The target is a YcfA family protein: MPKLSPINATKLIEILSKQGFVKIRQNGSHVRLEHPDGRQTSVPVHSGENVRVGLLRKILRDVNISRDEFEKQK

The starting binder is a nanobody: QVQLVESGGGLVQPGGSLRLSCAASGFIISSDAMTWVRQAPGKGPEWIAVISATDRTYRTDSTKGRFTISRDNAKNTLYLQMTSLKPEDTALYYCAKIDYYDPYGIYRGPGTQVTVSS

Predicted structure:
């Protein structure tokens, strides 16, 4: 099983968009994403910063996307 | 250039069925999340169903399981199978390529009219 590593926030949002997530609001640097089925998560978008592994793991749990499925889309 | 063209609408009696089609060009339909959206006169847009880039499907509870989204990758075509149609289903139906910034899709077709009436 490949280990999670930090990922560019824009790339993470692109992956979530391919799963059907869309932006419903933004508070400063935090983008709130929602799927039509009601799943939600937030992604911090800071210039020059990746999403750290701990937060990435939480986001993947929020959206119920397996590590394998996520790695196929990186 | 991304282009989506819907077809299959028409006048149908309550209880009837229709299959809507959405022919896509300018992109590969299986590479993106796709959605069907409807808009009745005087109402805002309502998403109906989504199929993800990994072929998972989702549908709104408001249609109570009567509508099913699917696609045929060989024909680059998206479908909405509609059954047990009711007058409240009367609307313009359009397909869209889901865009992160717009929950109803920026790249959409002109729509196909579905009218359910006696």
């Amino acid at each position: 099983m490949p280990k999670l590593s930090p990922i560019n926030a824009t790339k993470l949002i692109e992956i979530l968009s391919k799963q059907g997530f869309v932006k419903i609001r933004q508070n400063g640097s935090h983008v709130r994403l929602e799927h039509p089925d009601g799943r939600q998560t937030s992604v911090p978008v800071h210039s020059g910063e990746n999403v750290r592994v701990g937060l990435l793991r939480k986001i993947l749990r929020d959206v119920n996307i397996s590590r394998d499925e996520f790695e196929k889309q990186k | 250039q991304v282009q989506l063209v819907e077809s299959g609408g028409g006048l149908v009696q309550p209880g009837g069925s229709l299959r809507l089609s959405c022919a896509a060009s300018g992109f590969i339909i299986s590479s993106d999340a796709m959605t069907w959206v409807r808009q009745a006169p005087g109402k805002g847009p309502e998403w109906i169903a989504v199929i993800s880039a990994t072929d998972r499907t989702y549908r709104t509870d408001s249609t109570k399981g009567r509508f099913t989204i699917s696609r045929d990758n060989a024909k680059n075509t998206l479908y909405l199978q509609m059954t047990s149609l009711k007058p409240e289903d009367t609307a313009l139906y359009y397909c869209a390529k889901i865009d992160y910034y717009d929950p109803y899709g920026i790249y959409r077709g002109p729509g196909t009219q579905v009218t359910v009436s006696s």

The site spans a target helix carrying Lys18 and Gln19, a strand carrying Val22 and Lys23, and the patch from His35 to Asp37. Residues are numbered sequentially along each chain, not by an antibody scheme. All structures and outcomes here are computed rather than measured, so real binding may differ.

Round 1. With asparagine in place of Asp32 in CDR1, is the nanobody worse at binding than the starting design?

Prediction: No, it is better. Asp32 forms a salt bridge with the target's Lys18, whereas asparagine has no lasting contact, and the backbone of binder Ser31 also loses its hydrogen bond to that lysine. These losses don't explain the gain. Asn32 joins the running best.

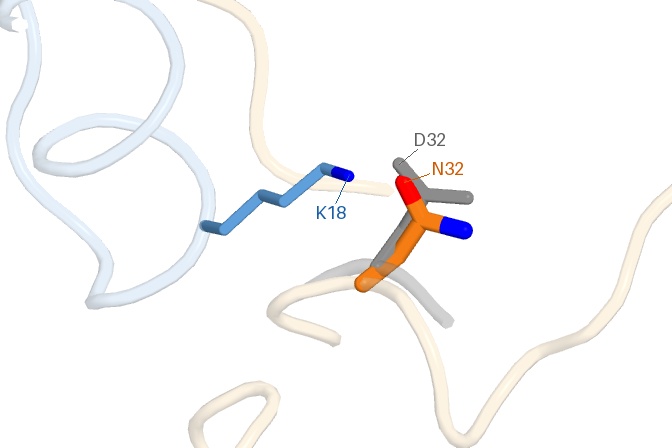
Asparagine (orange, new) in place of Asp32 (gray, old), with the target's Lys18 (blue). Each close-up shows one of several predicted models, with close polar atoms joined by dashes; some don't hold up in repeat predictions, and the text doesn't count them.

Round 2. How does arginine in place of Tyr58 in CDR2 affect binding strength?

Prediction: It increases. Both side chains lie against the target's His35 and Asp37, but arginine trades a hydrogen bond with target Arg39 for a salt bridge with Asp37. That pairing may outweigh the like charge of Arg39 nearby. The binder's Ser31 regains its hydrogen bond, and Arg58 is kept.

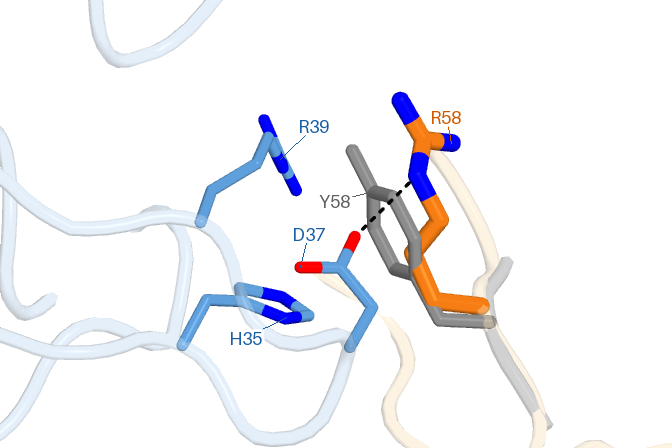
Arginine in place of Tyr58, with target His35, Asp37 and Arg39.

Round 3. Verdict on aspartate in place of Asn32?

Prediction: Strongly detrimental. Either residue only grazes the target's Lys18, and binder Trp47 and Pro103 even gain contacts. The cause is unclear, but the preference matches round 1, and Asn32 stays.

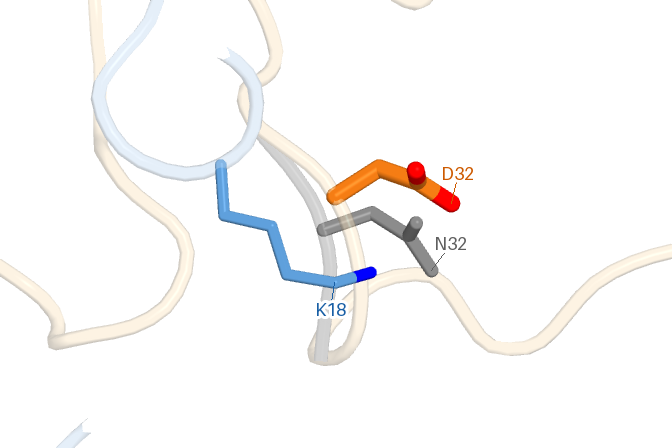
Aspartate in place of Asn32, with target Lys18.

Round 4. Do tyrosines in place of Ala33 in CDR1 and Ile98 in CDR3 cost us anything?

Prediction: Yes, much binding is lost. Ala33 rests on the target's Lys18 and Ile98 on its Gly20, while the variant cannot be placed reliably. The rings may be too bulky for such close quarters, though neither can be blamed individually. Both are dropped.

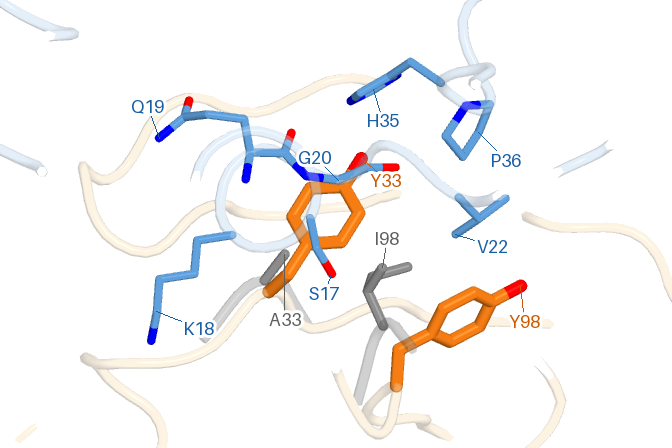
Tyrosines in place of Ala33 and Ile98, overlaid on the earlier pose, with target Lys18, Gly20 and Val22.

Round 5. What affinity change is expected with glutamine in place of Tyr100 in CDR3?

Prediction: A large decrease. Tyr100 nestles among the target's Ile13, Lys23, Val31 and Leu33, and its backbone hydrogen-bonds to that of Lys23. With glutamine, no convincing arrangement emerges. A flexible polar side chain probably cannot replace a ring on this greasy patch, and Tyr100 stays.

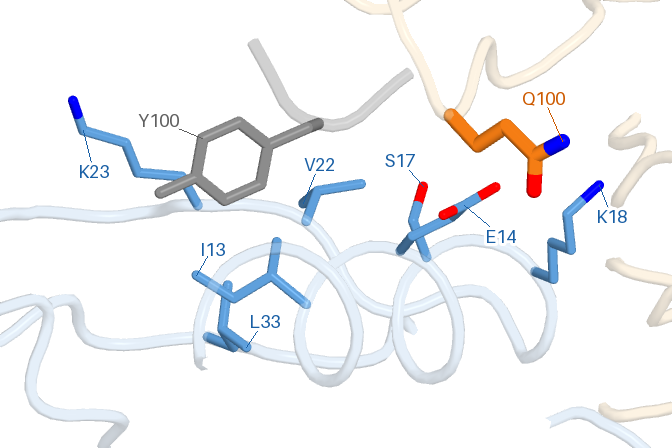
Glutamine in place of Tyr100, overlaid on the earlier pose, with target Ile13, Lys23 and Leu33.

Round 6. With asparagine in place of Val50 and methionine in place of Ser52, both in CDR2, does the binder hold on as well as before?

Prediction: No, far less well. Val50 touches the target's His35 and Pro36, and Ser52 its Gln19, but the variant's placement is uncertain. Added polarity at 50, added bulk at 52, or both could be responsible. Neither is kept.

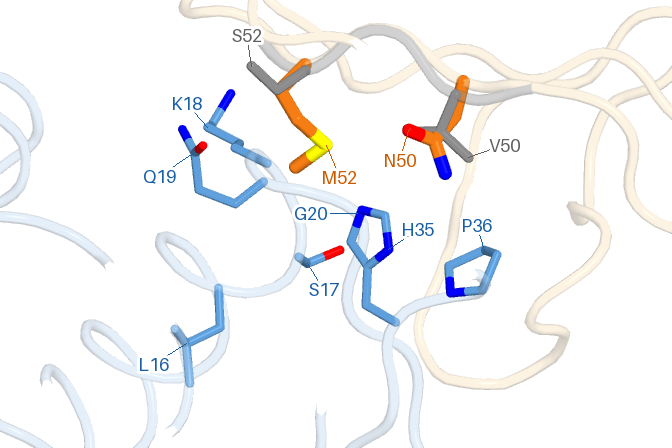
Asparagine and methionine in place of Val50 and Ser52, overlaid on the earlier pose, with target Gln19, His35 and Pro36.

Round 7. Is the variant with tryptophan in place of Arg58 worse at binding than the running best?

Prediction: No, it is about equivalent. Tryptophan gives up the salt bridge but covers the target's Pro36 as well as His35 and Asp37. Binder Ser31 loses its hydrogen bond, and Val50 its contact with target His35. The broad ring plausibly offsets these losses. Arg58 stays.

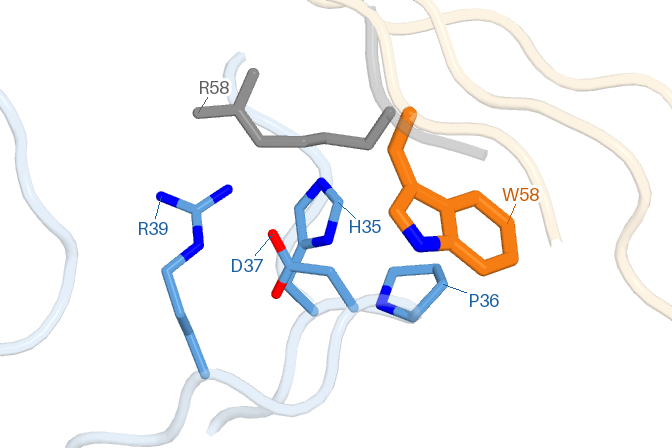
Tryptophan in place of Arg58, with target His35, Pro36 and Asp37.

Round 8. What happens to binding strength with tryptophan in place of Arg58 plus threonine in place of Asp102 in CDR3?

Prediction: It increases. Tryptophan makes the same contacts as in round 7, where alone it is neutral, so the gain points to Thr102, at least in this pairing. Like aspartate, threonine only brushes the target's Val22, leaving the benefit unexplained. Both swaps carry forward.

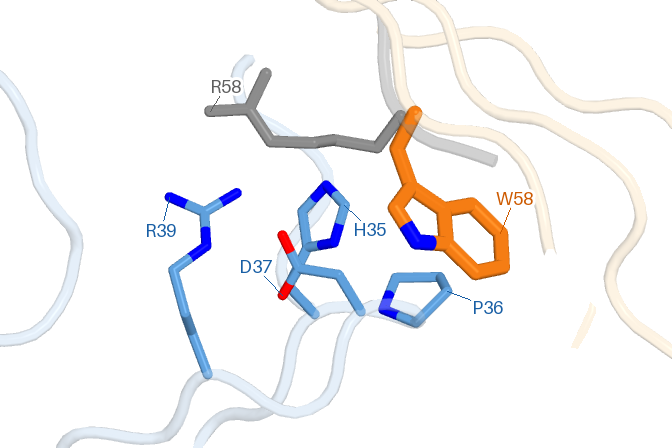
Tryptophan in place of Arg58, with target His35, Pro36, Asp37 and Arg39.

Round 9. Verdict on alanine in place of Ile28 in CDR1, together with tyrosine in place of Trp58?

Prediction: Strongly detrimental. Tyrosine keeps the target's His35 and Asp37 but exchanges Pro36 for Arg39, while position 28 has no consistent contact either way. Tyrosine also trails in round 2, yet losing Ile28 could unsettle CDR1, so the blame cannot be assigned. Both are dropped.

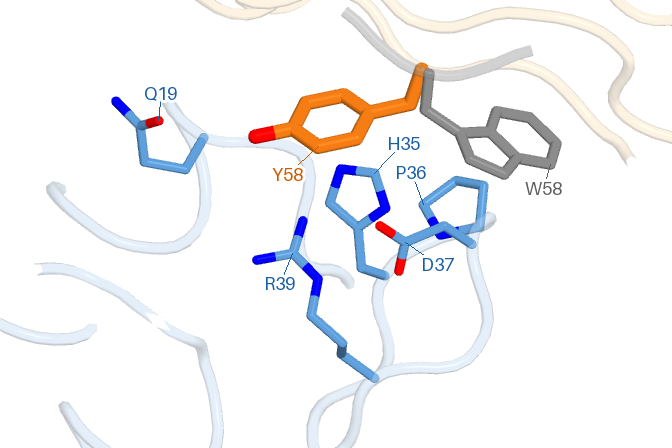
Tyrosine in place of Trp58, with target His35, Pro36, Asp37 and Arg39.

Round 10. Is there a cost to aspartate in place of Asn32 with leucine in place of Tyr100?

Prediction: Yes, binding weakens. Leucine preserves contact with the target's Ile13 and Lys23, including the backbone hydrogen bond, but no longer reaches Leu33. Binder Tyr101 picks up a contact with Lys23, and position 32 still only skims target Lys18. Either swap could account for the loss, and neither is kept.

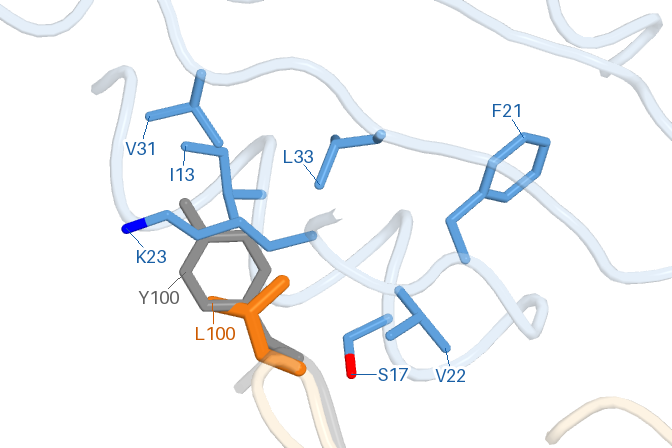
Leucine in place of Tyr100, with target Ile13, Lys23 and Leu33.

Round 11. What is the expected affinity change with asparagine in place of Ala33?

Prediction: A large decrease. Alanine fits against the target's Lys18, whereas the asparagine variant has no trustworthy pose. Together with round 4, this suggests little room beside the helix for more than a methyl group. Ala33 stays.

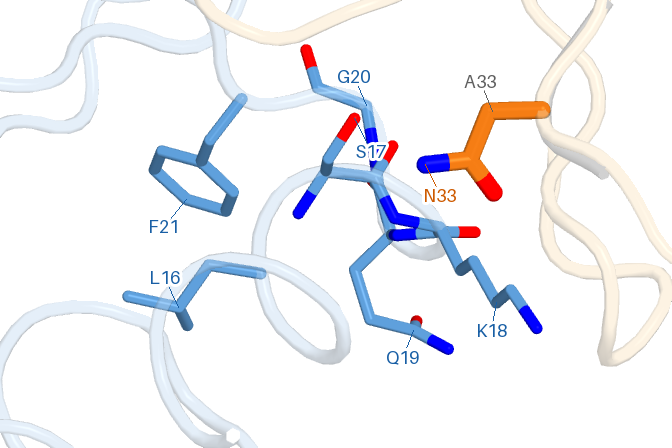
Asparagine in place of Ala33, overlaid on the earlier pose, with target Ser17, Lys18 and Gln19.

Round 12. With serine in place of Tyr104 in CDR3, does the binder still hold on as well?

Prediction: Yes, and even better. Tyrosine has no stable contact, and serine only grazes the target's Val22 and Lys23. Elsewhere, binder Trp47 and Ile98 settle onto Val22, and Ile98 also reaches target Ser17. In exchange, binder Thr54 leaves target Gln73, Arg56 loses its hydrogen bond to target Asn64, and Tyr100 loses its backbone-to-backbone bond with Lys23. Removing the ring may let the interface reseat. Ser104 is kept.

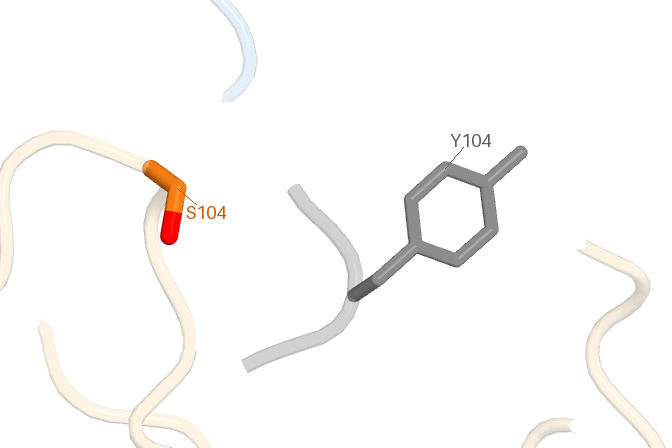
Serine in place of Tyr104, with the old binder overlaid on the new pose.

Round 13. Is the variant with arginine in place of Ser31 in CDR1 a worse binder than the running best?

Prediction: No, it is roughly equivalent. Both residues make only glancing contact with the target's Lys18, so the longer side chain probably points into solvent. Ser31 stays.

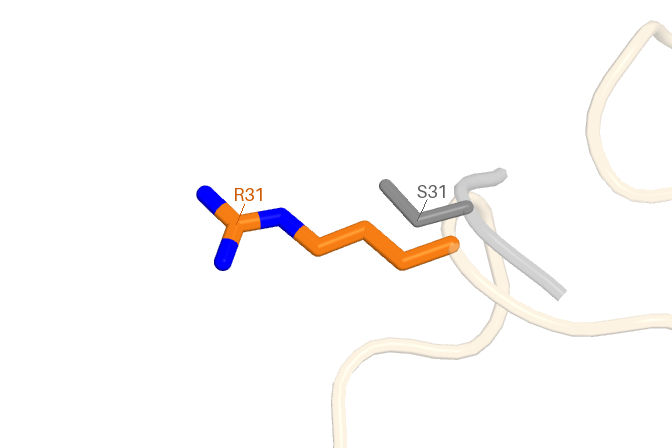
Arginine in place of Ser31, with no target residue near enough to show.

Round 14. How does serine in place of Thr102 affect binding strength?

Prediction: It is essentially unaffected. Threonine just brushes the target's Lys23, while serine's backbone hydrogen-bonds to it. Such a bond may add little if it merely replaces one with water. Thr102 stays.

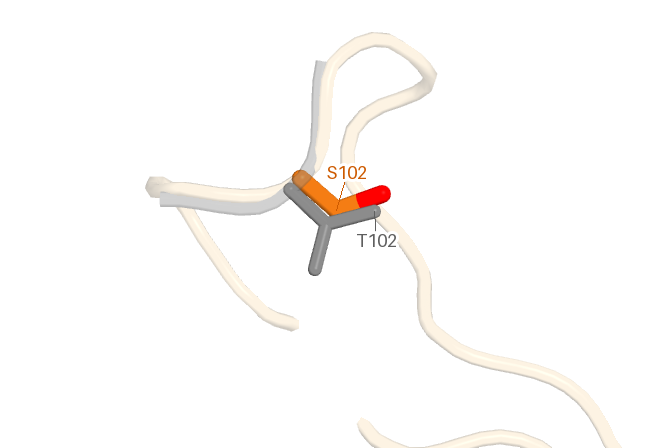
Serine in place of Thr102, with no target residue drawn.

Round 15. Verdict on tyrosine in place of Ser52?

Prediction: Strongly detrimental. Serine tucks against the target's Gln19, and with tyrosine the complex cannot be modelled with confidence. Crowding is the likely reason, which would also fit methionine in round 6. Ser52 stays.

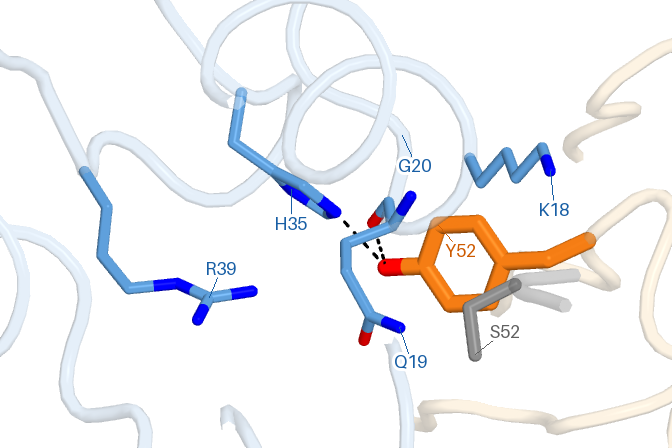
Tyrosine in place of Ser52, with target Lys18, Gln19 and Gly20.

Round 16. Does histidine in place of Gly105 in CDR3 cost us anything?

Prediction: Yes, a great deal of binding. Glycine hardly meets the target's Val22 and Lys23, while histidine leans on Lys23 and hydrogen-bonds to its backbone. However, binder Tyr100 loses its hydrogen bond to Lys23 and its contact with target Val31, and binder Tyr101 loses its hydrogen bond to target Glu14. Glycine may permit a loop shape that positions both tyrosines, and it stays.

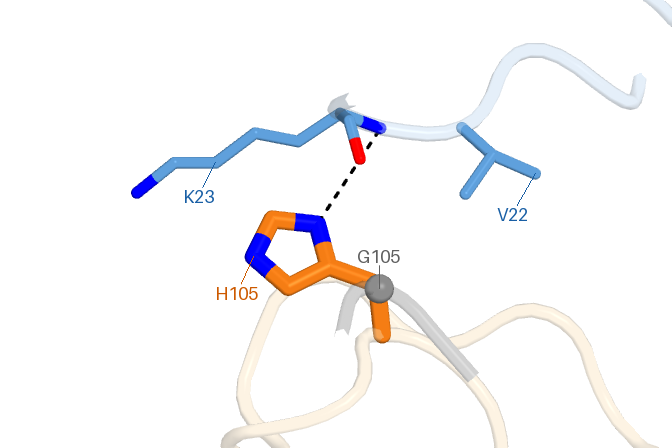
Histidine in place of Gly105, with target Val22 and Lys23.

The best design overall comes from round 12 and carries Asn32, Trp58, Thr102 and Ser104. Its interface is confidently modelled, and it is predicted to bind far better than the start.

Its sequence is: QVQLVESGGGLVQPGGSLRLSCAASGFIISSNAMTWVRQAPGKGPEWIAVISATDRTWRTDSTKGRFTISRDNAKNTLYLQMTSLKPEDTALYYCAKIDYYTPSGIYRGPGTQVTVSS

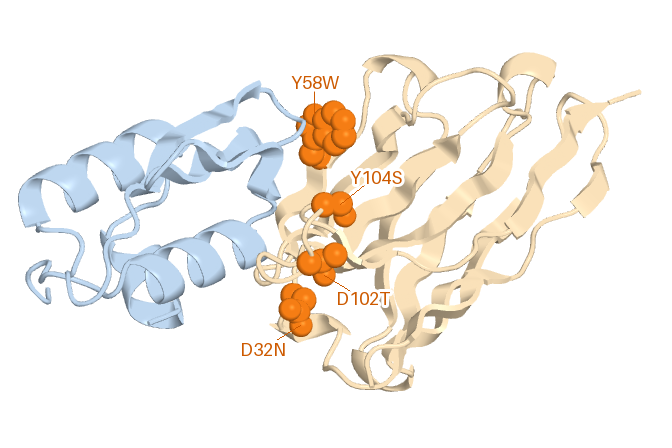
The final complex, with the target pale blue, the binder pale orange and side chains that differ from the start as orange spheres.

So what does this target want? The predictions favor small binder residues against the helix: Ala33 and Ala53 on the target's Lys18, and Ser52 and Thr54 at its Gln19. Hydrophobic side chains sit alongside, with binder Trp47, Val50 and Ile98 together covering target Gly20, Val22 and Pro36. Tyrosine is favored at 100 for the patch around target Ile13 and Val31, while binder Tyr101 hydrogen-bonds to target Glu14. At 58, tryptophan spanning target His35 to Asp37 does about as well as arginine pairing with Asp37.

At the binder's margins, the predictions favor asparagine over aspartate at 32, threonine or serine at 102, serine at 104 and glycine at 105. They argue against enlarging 33 or 52, putting glutamine at 100, or gaining one contact at the expense of those made by Tyr100 and Tyr101.